The site considered here, on aspartyl/glutamyl-tRNA amidotransferase subunit B from Actinomycetes, posed a problem of mixed chemistry. Its strands and loops were rich in carboxylates, which are costly to strip of water, yet these lay among aliphatic and aromatic side chains that favor burial. An antibody Fv had to accommodate both. Every structure and binding outcome described here was computed, and none was measured.

The target sequence was: MSESATLVVEVHVPLTPDTEVAEGESRFPWIESLVEFTTELDEAGDIFVVEEGDVFNDAYVIVITGADESTLTGIANRVANLPGIPTGVFAVVTDSDAEELGQGTTIEIS

The starting Fv sequences were: VH: QVQLVQSGAEVKKPGASVKVSCKAFGYGSTSRSIHWVRQAPGQGLEWVGWIAAYNGNANYAQKFQGRVTMTRDTSISTAYMELSRLRSDDTAVYYCARQDGEDPLGFIWGQGTMVTVSS VL: DIQMTQSPSSVSASVGDRVTIACRASESISMGLNWYQQRPGKAPQLLIYAADVLASGVPSRFSGSGSGTDFTLTINSLQPEDFATYYCQQFKSRPLTFGGGTKLEIK

In silico complex, binder last:
């Protein structure tokens, strides 16, 4: 473990296509809710959002820090329970030295 | 909405280096990763690499490994791409791009920086 | 690396025509495809994301369809401002890759 590394948790939410959505409507209406949820936590000072959203391996990924692992992983669980969030949410526990998304300990959330 | 503004056009000789800047304006301007994409005259789009928001680490397309360095200075909301040992086939417009909050799975783009490498 | 094959490389059409542009991925990318419009001398601009979601401010004459490996961009009732080059882009895996482009020319 690097002495300078900061604990981060990547929250991966699968971009599972919803075939029941009407033509021309967002297949991922939950993204706005997810971003709003994590932004509110950041603004309250509960955590820091260090990646507000990137796309990686068929997932929408938000990266959070500023709390201990159990707190950050608990937030991943709260994400999985937001309205409309697909099943298959997972967290990757890693640190600021990671070279790429997805490098760390994977924790199945839902 | 975030806006990406790039540095001006560059003319270089083969063997030189070029450093292109990309400044982000708007809320959350340092909270998303920056991608770099180039386009040779009359040709398509080619991904060069990416620098992560959360740790400043970069990953490059294999073609550019060893010649490109991506960095950022969060205090001025600016990302940089430096390409070394330039050759004539590096002549291209270089774009920075990032995911957008309103259309979250697609890129918004800087205006592009023309880099011309001529002997 | 995921290769994106775009066809045709160019198309000539008249104002009011329906134009269809195809994009094929070398392996399944699910819905992980974006479409961009690039006017001469300008940066690309997002038209469609996730195969079929219209980006903010894009006219409804544009639509996307497909999943897996085969995708289509359709322009209904072509307008003079639609004269541009169109690119597909996959976002399933890195390196991010683009189709070779389709230049739309007005007769």
């Amino acid at each position: 473990m690097s002495e300078s590394a900061t604990l981060v948790v990547e929250v991966h939410v699968p971009l599972t296509p919803d075939t029941e959505v009407a033509e021309g409507e967002s297949r991922f209406p939950w993204i706005e809710s997810l971003v709003e949820f994590t932004t509110e936590l950041d603004e309250a000072g509960d955590i820091f959002v260090v990646e507000e959203g990137d796309v990686f391996n068929d997932a929408y990924v938000i990266v959070i820090t500023g709390a201990d692992e159990s707190t950050l992983t608990g937030i991943a669980n709260r994400v999985a329970n937001l309205p409309g969030i697909p099943t298959g949410v997972f967290a990757v526990v890693t640190d600021s030295d990671a070279e790429e998304l997805g490098q760390g300990t994977t924790i199945e959330i839902s | 909405q975030v806006q990406l503004v790039q540095s001006g056009a560059e003319v270089k000789k083969p063997g030189a280096s070029v450093k292109v800047s990309c400044k982000a304006f708007g809320y959350g301007s340092t909270s998303r990763s920056i991608h770099w994409v180039r386009q040779a005259p009359g040709q398509g789009l080619e991904w060069v690499g990416w620098i992560a928001a959360y740790n400043g680490n970069a990953n490059y397309a294999q073609k550019f490994q060893g010649r490109v360095t991506m960095t950022r200075d969060t205090s001025i909301s600016t990302a940089y791409m430096e390409l070394s040992r330039l050759r004539s086939d590096d002549t291209a417009v270089y774009y920075c791009a990032r995911q957008d909050g309103e259309d979250p799975l697609g890129f918004i783009w800087g205006q592009g920086t023309m880099v011309t490498v001529s002997s | 690396d995921i290769q994106m094959t775009q066809s045709p490389s160019s198309v000539s059409a008249s104002v009011g025509d329906r134009v269809t542009i195809a994009c094929r991925a070398s392996e399944s990318i699910s819905m992980g495809l974006n479409w961009y419009q690039q006017r001469p001398g300008k940066a690309p601009q997002l038209l469609i994301y996730a195969a079929d979601v219209l980006a903010s401010g894009v006219p409804s004459r544009f639509s996307g369809s497909g999943s897996g490996t085969d995708f289509t961009l359709t322009i209904n009732s072509l307008q003079p401002e639609d004269f541009a080059t169109y690119y597909c882009q996959q976002f399933k895996s890195r390196p991010l890759t683009f189709g070779g482009g389709t230049k739309l020319e007005i007769k």

Residues were numbered sequentially along each chain. Each mutant carried one swap and was compared with the reference, the best design up to that point.

The mutant changing heavy-chain tyrosine 27 to asparagine was predicted to bind about as avidly as the reference. In CDR-H1, the tyrosine had only grazed target Glu43, and asparagine found no stable partner, so the ring probably contributed little. The swap was not kept.

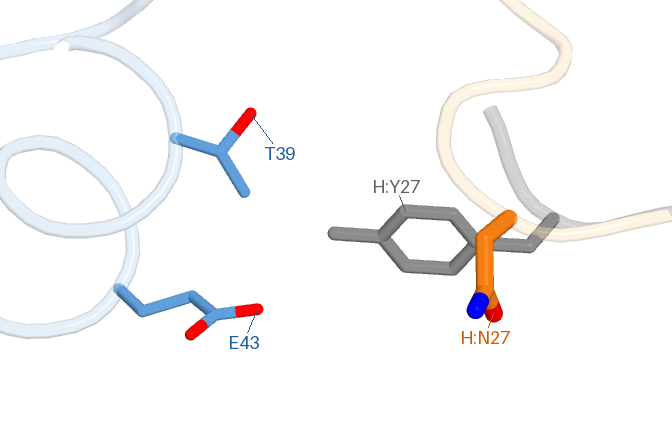
Heavy-chain tyrosine 27 to asparagine, with the old side chain in gray, the new in orange, and target Thr39 and Glu43 in blue. Only one of the repeated predictions is pictured each time, with dashes for its possible hydrogen bonds; the text goes by what most predictions agree on, which may be fewer bonds.

Changing heavy-chain serine 31 to histidine scarcely altered the predicted affinity. This CDR-H1 serine had hydrogen-bonded to target Glu52, including backbone to backbone, whereas histidine merely brushed target Val49 through Glu52. A new contact between heavy-chain Asn57 and target Glu99 may have offset the loss. Serine was retained.

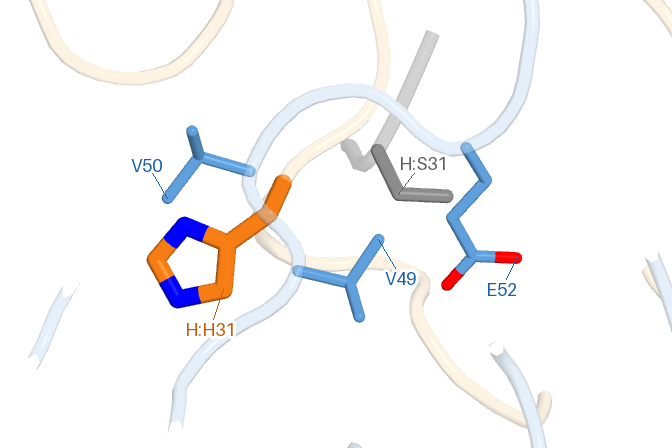
Heavy-chain serine 31 to histidine, with target Val49, Val50 and Glu52.

The swap of heavy-chain asparagine 57 to arginine was computed to be roughly neutral and was set aside. The hydrogen bond from this CDR-H2 position moved from the backbone of target Ala98 to that of Asp97, and arginine lay against target Asp97 and Glu99. Elsewhere, heavy-chain Tyr54 reached target Val8, while light-chain Arg94 lost its salt bridge to target Glu100. Gains and losses apparently cancelled.

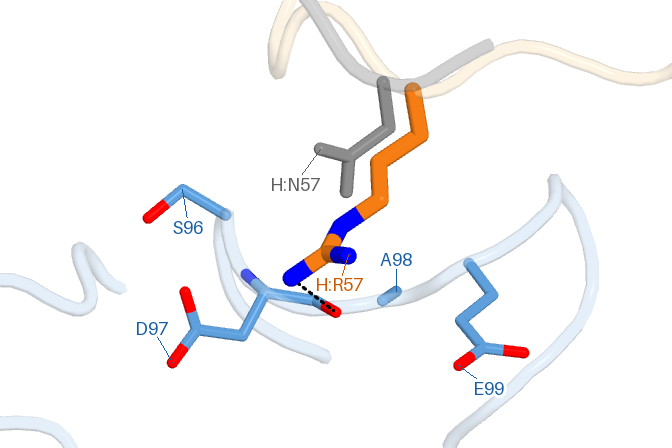
Heavy-chain asparagine 57 to arginine, with target Ser96 through Glu99.

Predicted affinity was severely compromised by changing heavy-chain tyrosine 54 to serine. The CDR-H2 ring had rested on target Val50, Val63 and Leu101, and the mutant could not be placed reliably on the target. A small polar side chain presumably could not cover this hydrophobic patch, and tyrosine stayed.

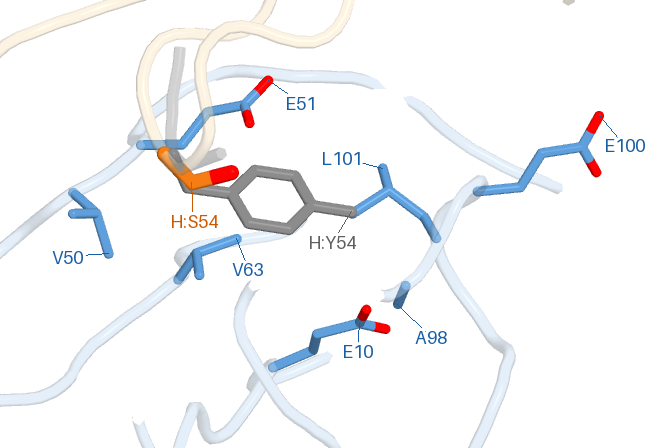
Heavy-chain tyrosine 54 to serine, with target residues including Val50, Val63 and Leu101.

Modelled binding after the swap of light-chain serine 30 to phenylalanine was about the same. Serine, in CDR-L1, had skimmed target Pro17, but the larger ring made no lasting contact, and light-chain Lys92 no longer leaned on target Asp58. The reference was unchanged.

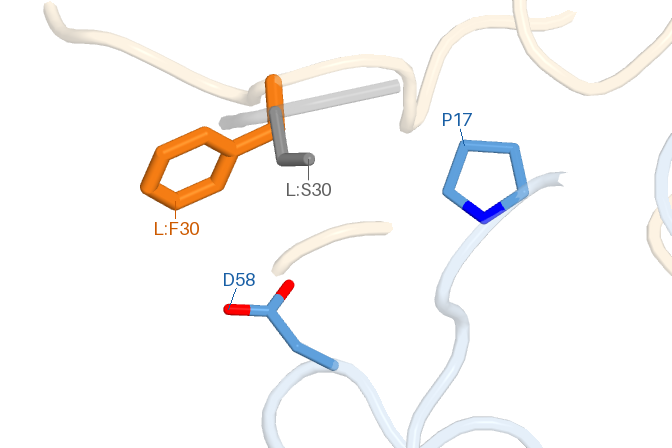
Light-chain serine 30 to phenylalanine, with target Pro17 and Asp58.

The mutant changing heavy-chain arginine 32 to asparagine was expected to bind about as well as the reference, which it did not replace. This CDR-H1 position gave up a salt bridge to target Glu52, kept its hydrogen bond to the target Gly53 backbone and gained one to target Glu51. A neutral donor thus seemed an adequate partner for this acidic stretch.

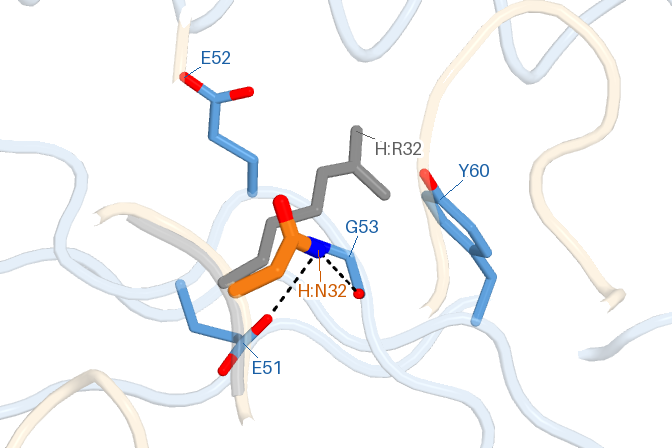
Heavy-chain arginine 32 to asparagine, with target Glu51, Glu52, Gly53 and Tyr60.

Changing light-chain lysine 92 to leucine increased the predicted affinity. Lysine, in CDR-L3, had made a backbone hydrogen bond with target Asn57 and lain against target Asp58, whereas leucine only lightly touched target Val55 and Asp58. Light-chain Arg94 also lost its salt bridge to target Glu100. These contacts did not explain the gain. The mutant became the reference.

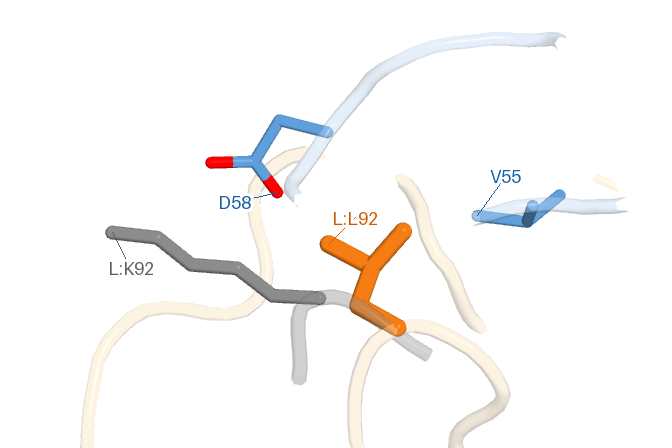
Light-chain lysine 92 to leucine, with target Val55 and Asp58.

The swap of light-chain phenylalanine 91 to arginine was computed to be unfavorable and was discarded. The CDR-L3 ring had covered target Val55, but arginine made only glancing contact there and at target Asp54. Although light-chain Arg94 regained target Glu100, heavy-chain Leu105 lost target Ile31 and light-chain Met31 lost target Arg27. A charged group was probably a poor match for the valine.

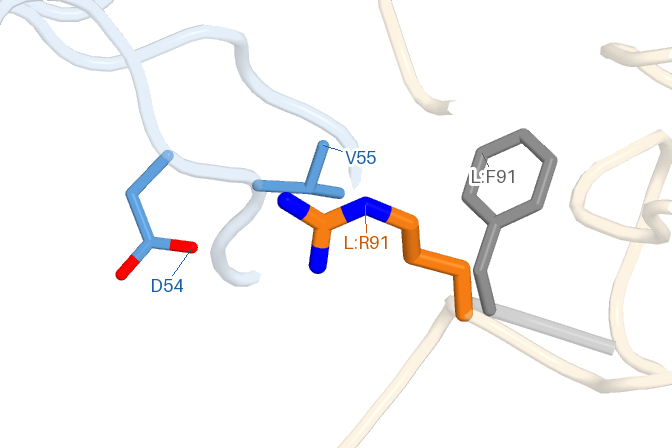
Light-chain phenylalanine 91 to arginine, with target Asp54 and Val55.

Predicted affinity was essentially unaltered by changing heavy-chain tyrosine 27 to isoleucine, and the reference stood. Neither side chain engaged the target consistently. Together with the asparagine mutant, this suggested a tolerant position at the rim of the interface.

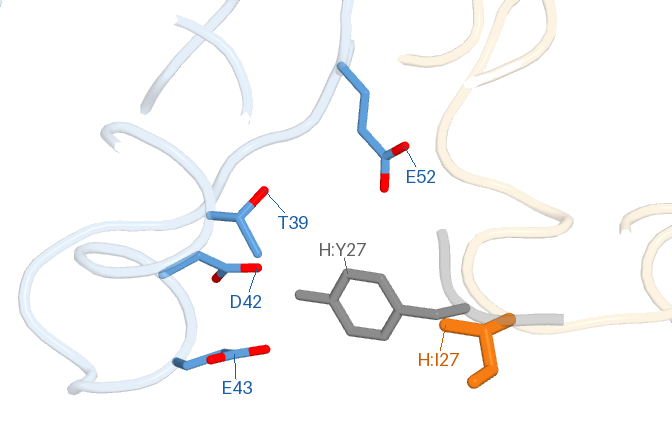
Heavy-chain tyrosine 27 to isoleucine, with target Thr39, Asp42, Glu43 and Glu52.

Modelled binding after the swap of heavy-chain leucine 105 to glycine was far weaker. This CDR-H3 leucine had nestled among target Phe28, Ile31 and Tyr60, and without it no dependable binding geometry emerged. Glycine likely left the hydrophobic cluster uncovered and may have loosened the loop. Leucine was retained.

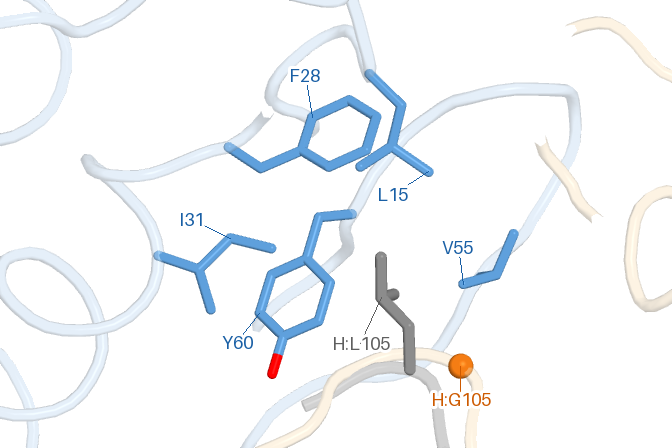
Heavy-chain leucine 105 to glycine, laid onto the earlier design's pose, with target Leu15, Phe28, Ile31, Val55 and Tyr60.

The mutant changing light-chain methionine 31 to lysine was predicted to bind less avidly than the reference and was dropped. Methionine, in CDR-L1, had fitted against target Pro17 and Arg27, whereas lysine brought a positive charge close to that arginine. Heavy-chain Arg32 also lost its hydrogen bond to target Gly53. Local repulsion and lost packing plausibly mattered more than the target's overall acidity.

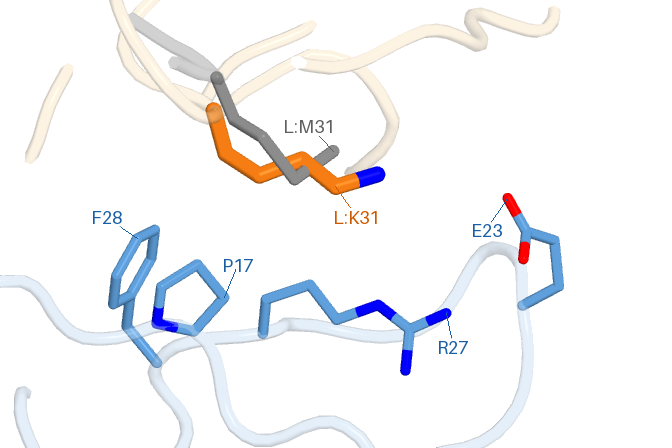
Light-chain methionine 31 to lysine, with target Pro17, Glu23, Arg27 and Phe28.

Changing light-chain serine 30 to glutamate left the predicted affinity much as it was. A faint contact with target Pro17 gave way to a like-charge approach to target Asp58. As phenylalanine was also tolerated, the position may have been exposed enough for water to screen the charges. The swap was not adopted.

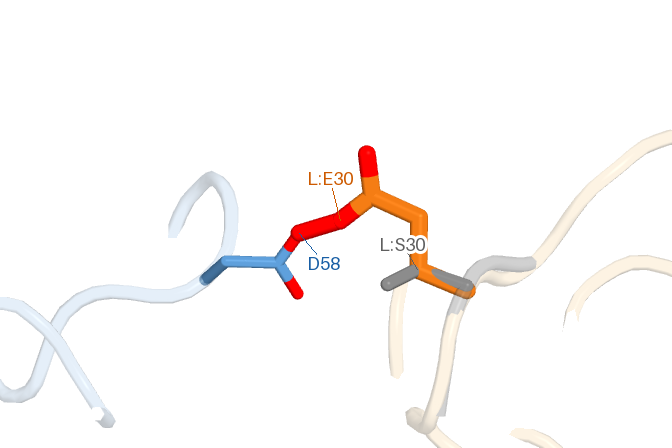
Light-chain serine 30 to glutamate, with the old binder laid onto the new pose and target Asp58 drawn.

The swap of heavy-chain glutamine 99 to tyrosine was computed to be favorable and was carried forward. Glutamine, in CDR-H3, had hardly reached target Gly53, Asp54 and Val55, but tyrosine settled against the latter two. Hydrogen bonds also appeared from heavy-chain Ser33 to target Glu51, and from heavy-chain His35 and Trp50 to target Asp54. The rigid ring may have filled a gap and steadied its polar neighbors.

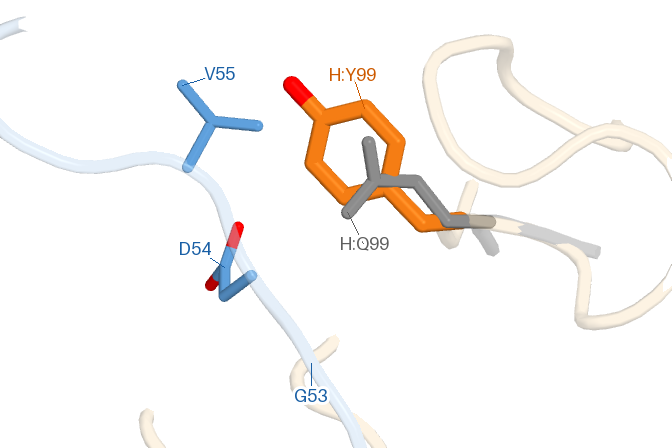
Heavy-chain glutamine 99 to tyrosine, with target Gly53, Asp54 and Val55.

Predicted affinity was compromised by changing light-chain aspartate 52 to serine. The CDR-L2 carboxylate had formed a salt bridge with target Arg27, whereas serine only grazed target Gly24. Light-chain Leu92 also lost a contact with target Leu15. Aspartate was kept, its charge apparently suiting this basic spot.

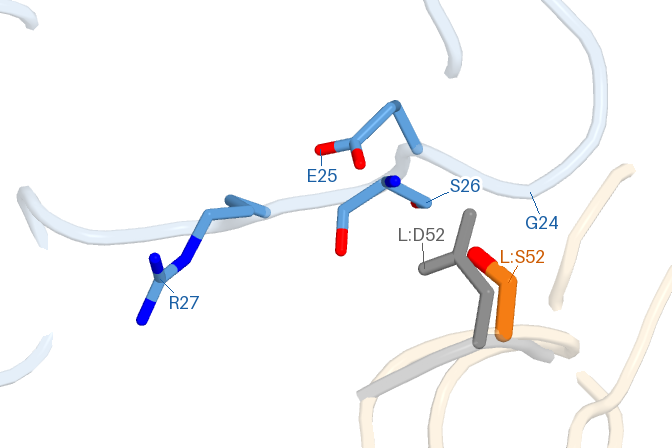
Light-chain aspartate 52 to serine, with target Gly24 through Arg27.

Modelled binding after the swap of heavy-chain alanine 52 to methionine was stronger, and this mutant became the reference. Alanine had made no persistent contact from CDR-H2, while methionine extended to target Glu99, Glu100 and Leu101. Heavy-chain Tyr54 gained a hydrogen bond to target Glu10, although heavy-chain Trp50 lost one to target Asp54. The longer side chain probably buried surface that alanine could not reach.

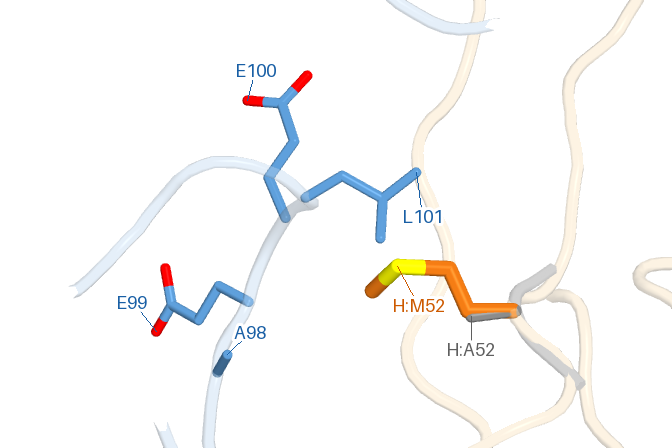
Heavy-chain alanine 52 to methionine, with target Ala98 through Leu101.

The mutant changing heavy-chain proline 104 to glycine was expected to bind less avidly than the reference. Proline had pressed against target Ile31, whereas glycine only skirted target Val55 and Tyr60. New contacts from heavy-chain Ser31 to target Glu52 and from light-chain Arg94 to target Phe56 did not compensate. Proline, which may have both supplied nonpolar surface and stiffened CDR-H3, was retained.

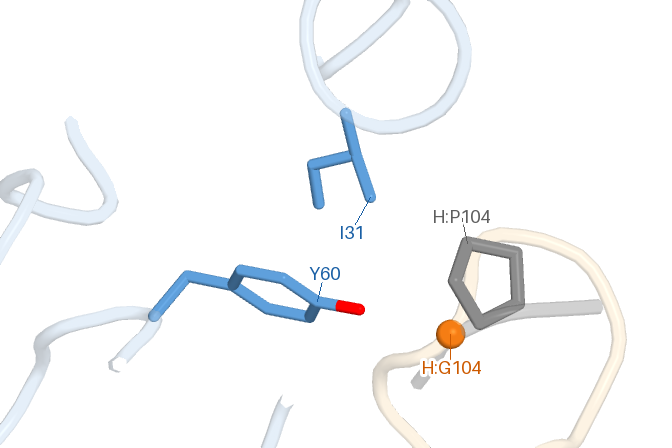
Heavy-chain proline 104 to glycine, with target Ile31 and Tyr60.

The best design combined light-chain Leu92 with heavy-chain Tyr99 and Met52. Its interface was modelled with confidence, and it was predicted to bind far better than the starting Fv.

Its sequences were: VH: QVQLVQSGAEVKKPGASVKVSCKAFGYGSTSRSIHWVRQAPGQGLEWVGWIMAYNGNANYAQKFQGRVTMTRDTSISTAYMELSRLRSDDTAVYYCARYDGEDPLGFIWGQGTMVTVSS VL: DIQMTQSPSSVSASVGDRVTIACRASESISMGLNWYQQRPGKAPQLLIYAADVLASGVPSRFSGSGSGTDFTLTINSLQPEDFATYYCQQFLSRPLTFGGGTKLEIK

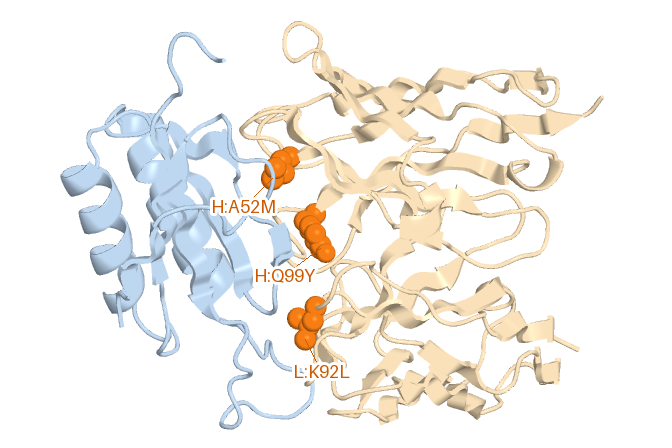
The final complex, with the target in pale blue, the binder in pale orange and the side chains differing from the start as orange spheres.

Overall, the predictions favored close nonpolar packing, despite the site's acidity. Heavy-chain Tyr54 and Leu105 mattered most among the positions tested, setting an aromatic ring and a branched aliphatic group on separate hydrophobic patches, with support from heavy-chain Pro104 and light-chain Phe91. The models also preferred an aromatic residue at heavy-chain 99, a long nonpolar one at heavy-chain 52 and, for unclear reasons, leucine at light-chain 92. Around target Arg27 they favored a carboxylate at light-chain 52 and an uncharged, hydrophobic side chain at light-chain 31. Heavy-chain 27, 31, 32 and 57 and light-chain 30 tolerated the swaps tried. The changes to avoid, on these predictions, were truncating the hydrophobic anchors, breaking the salt bridge to target Arg27 and placing positive charge at light-chain 31 or 91.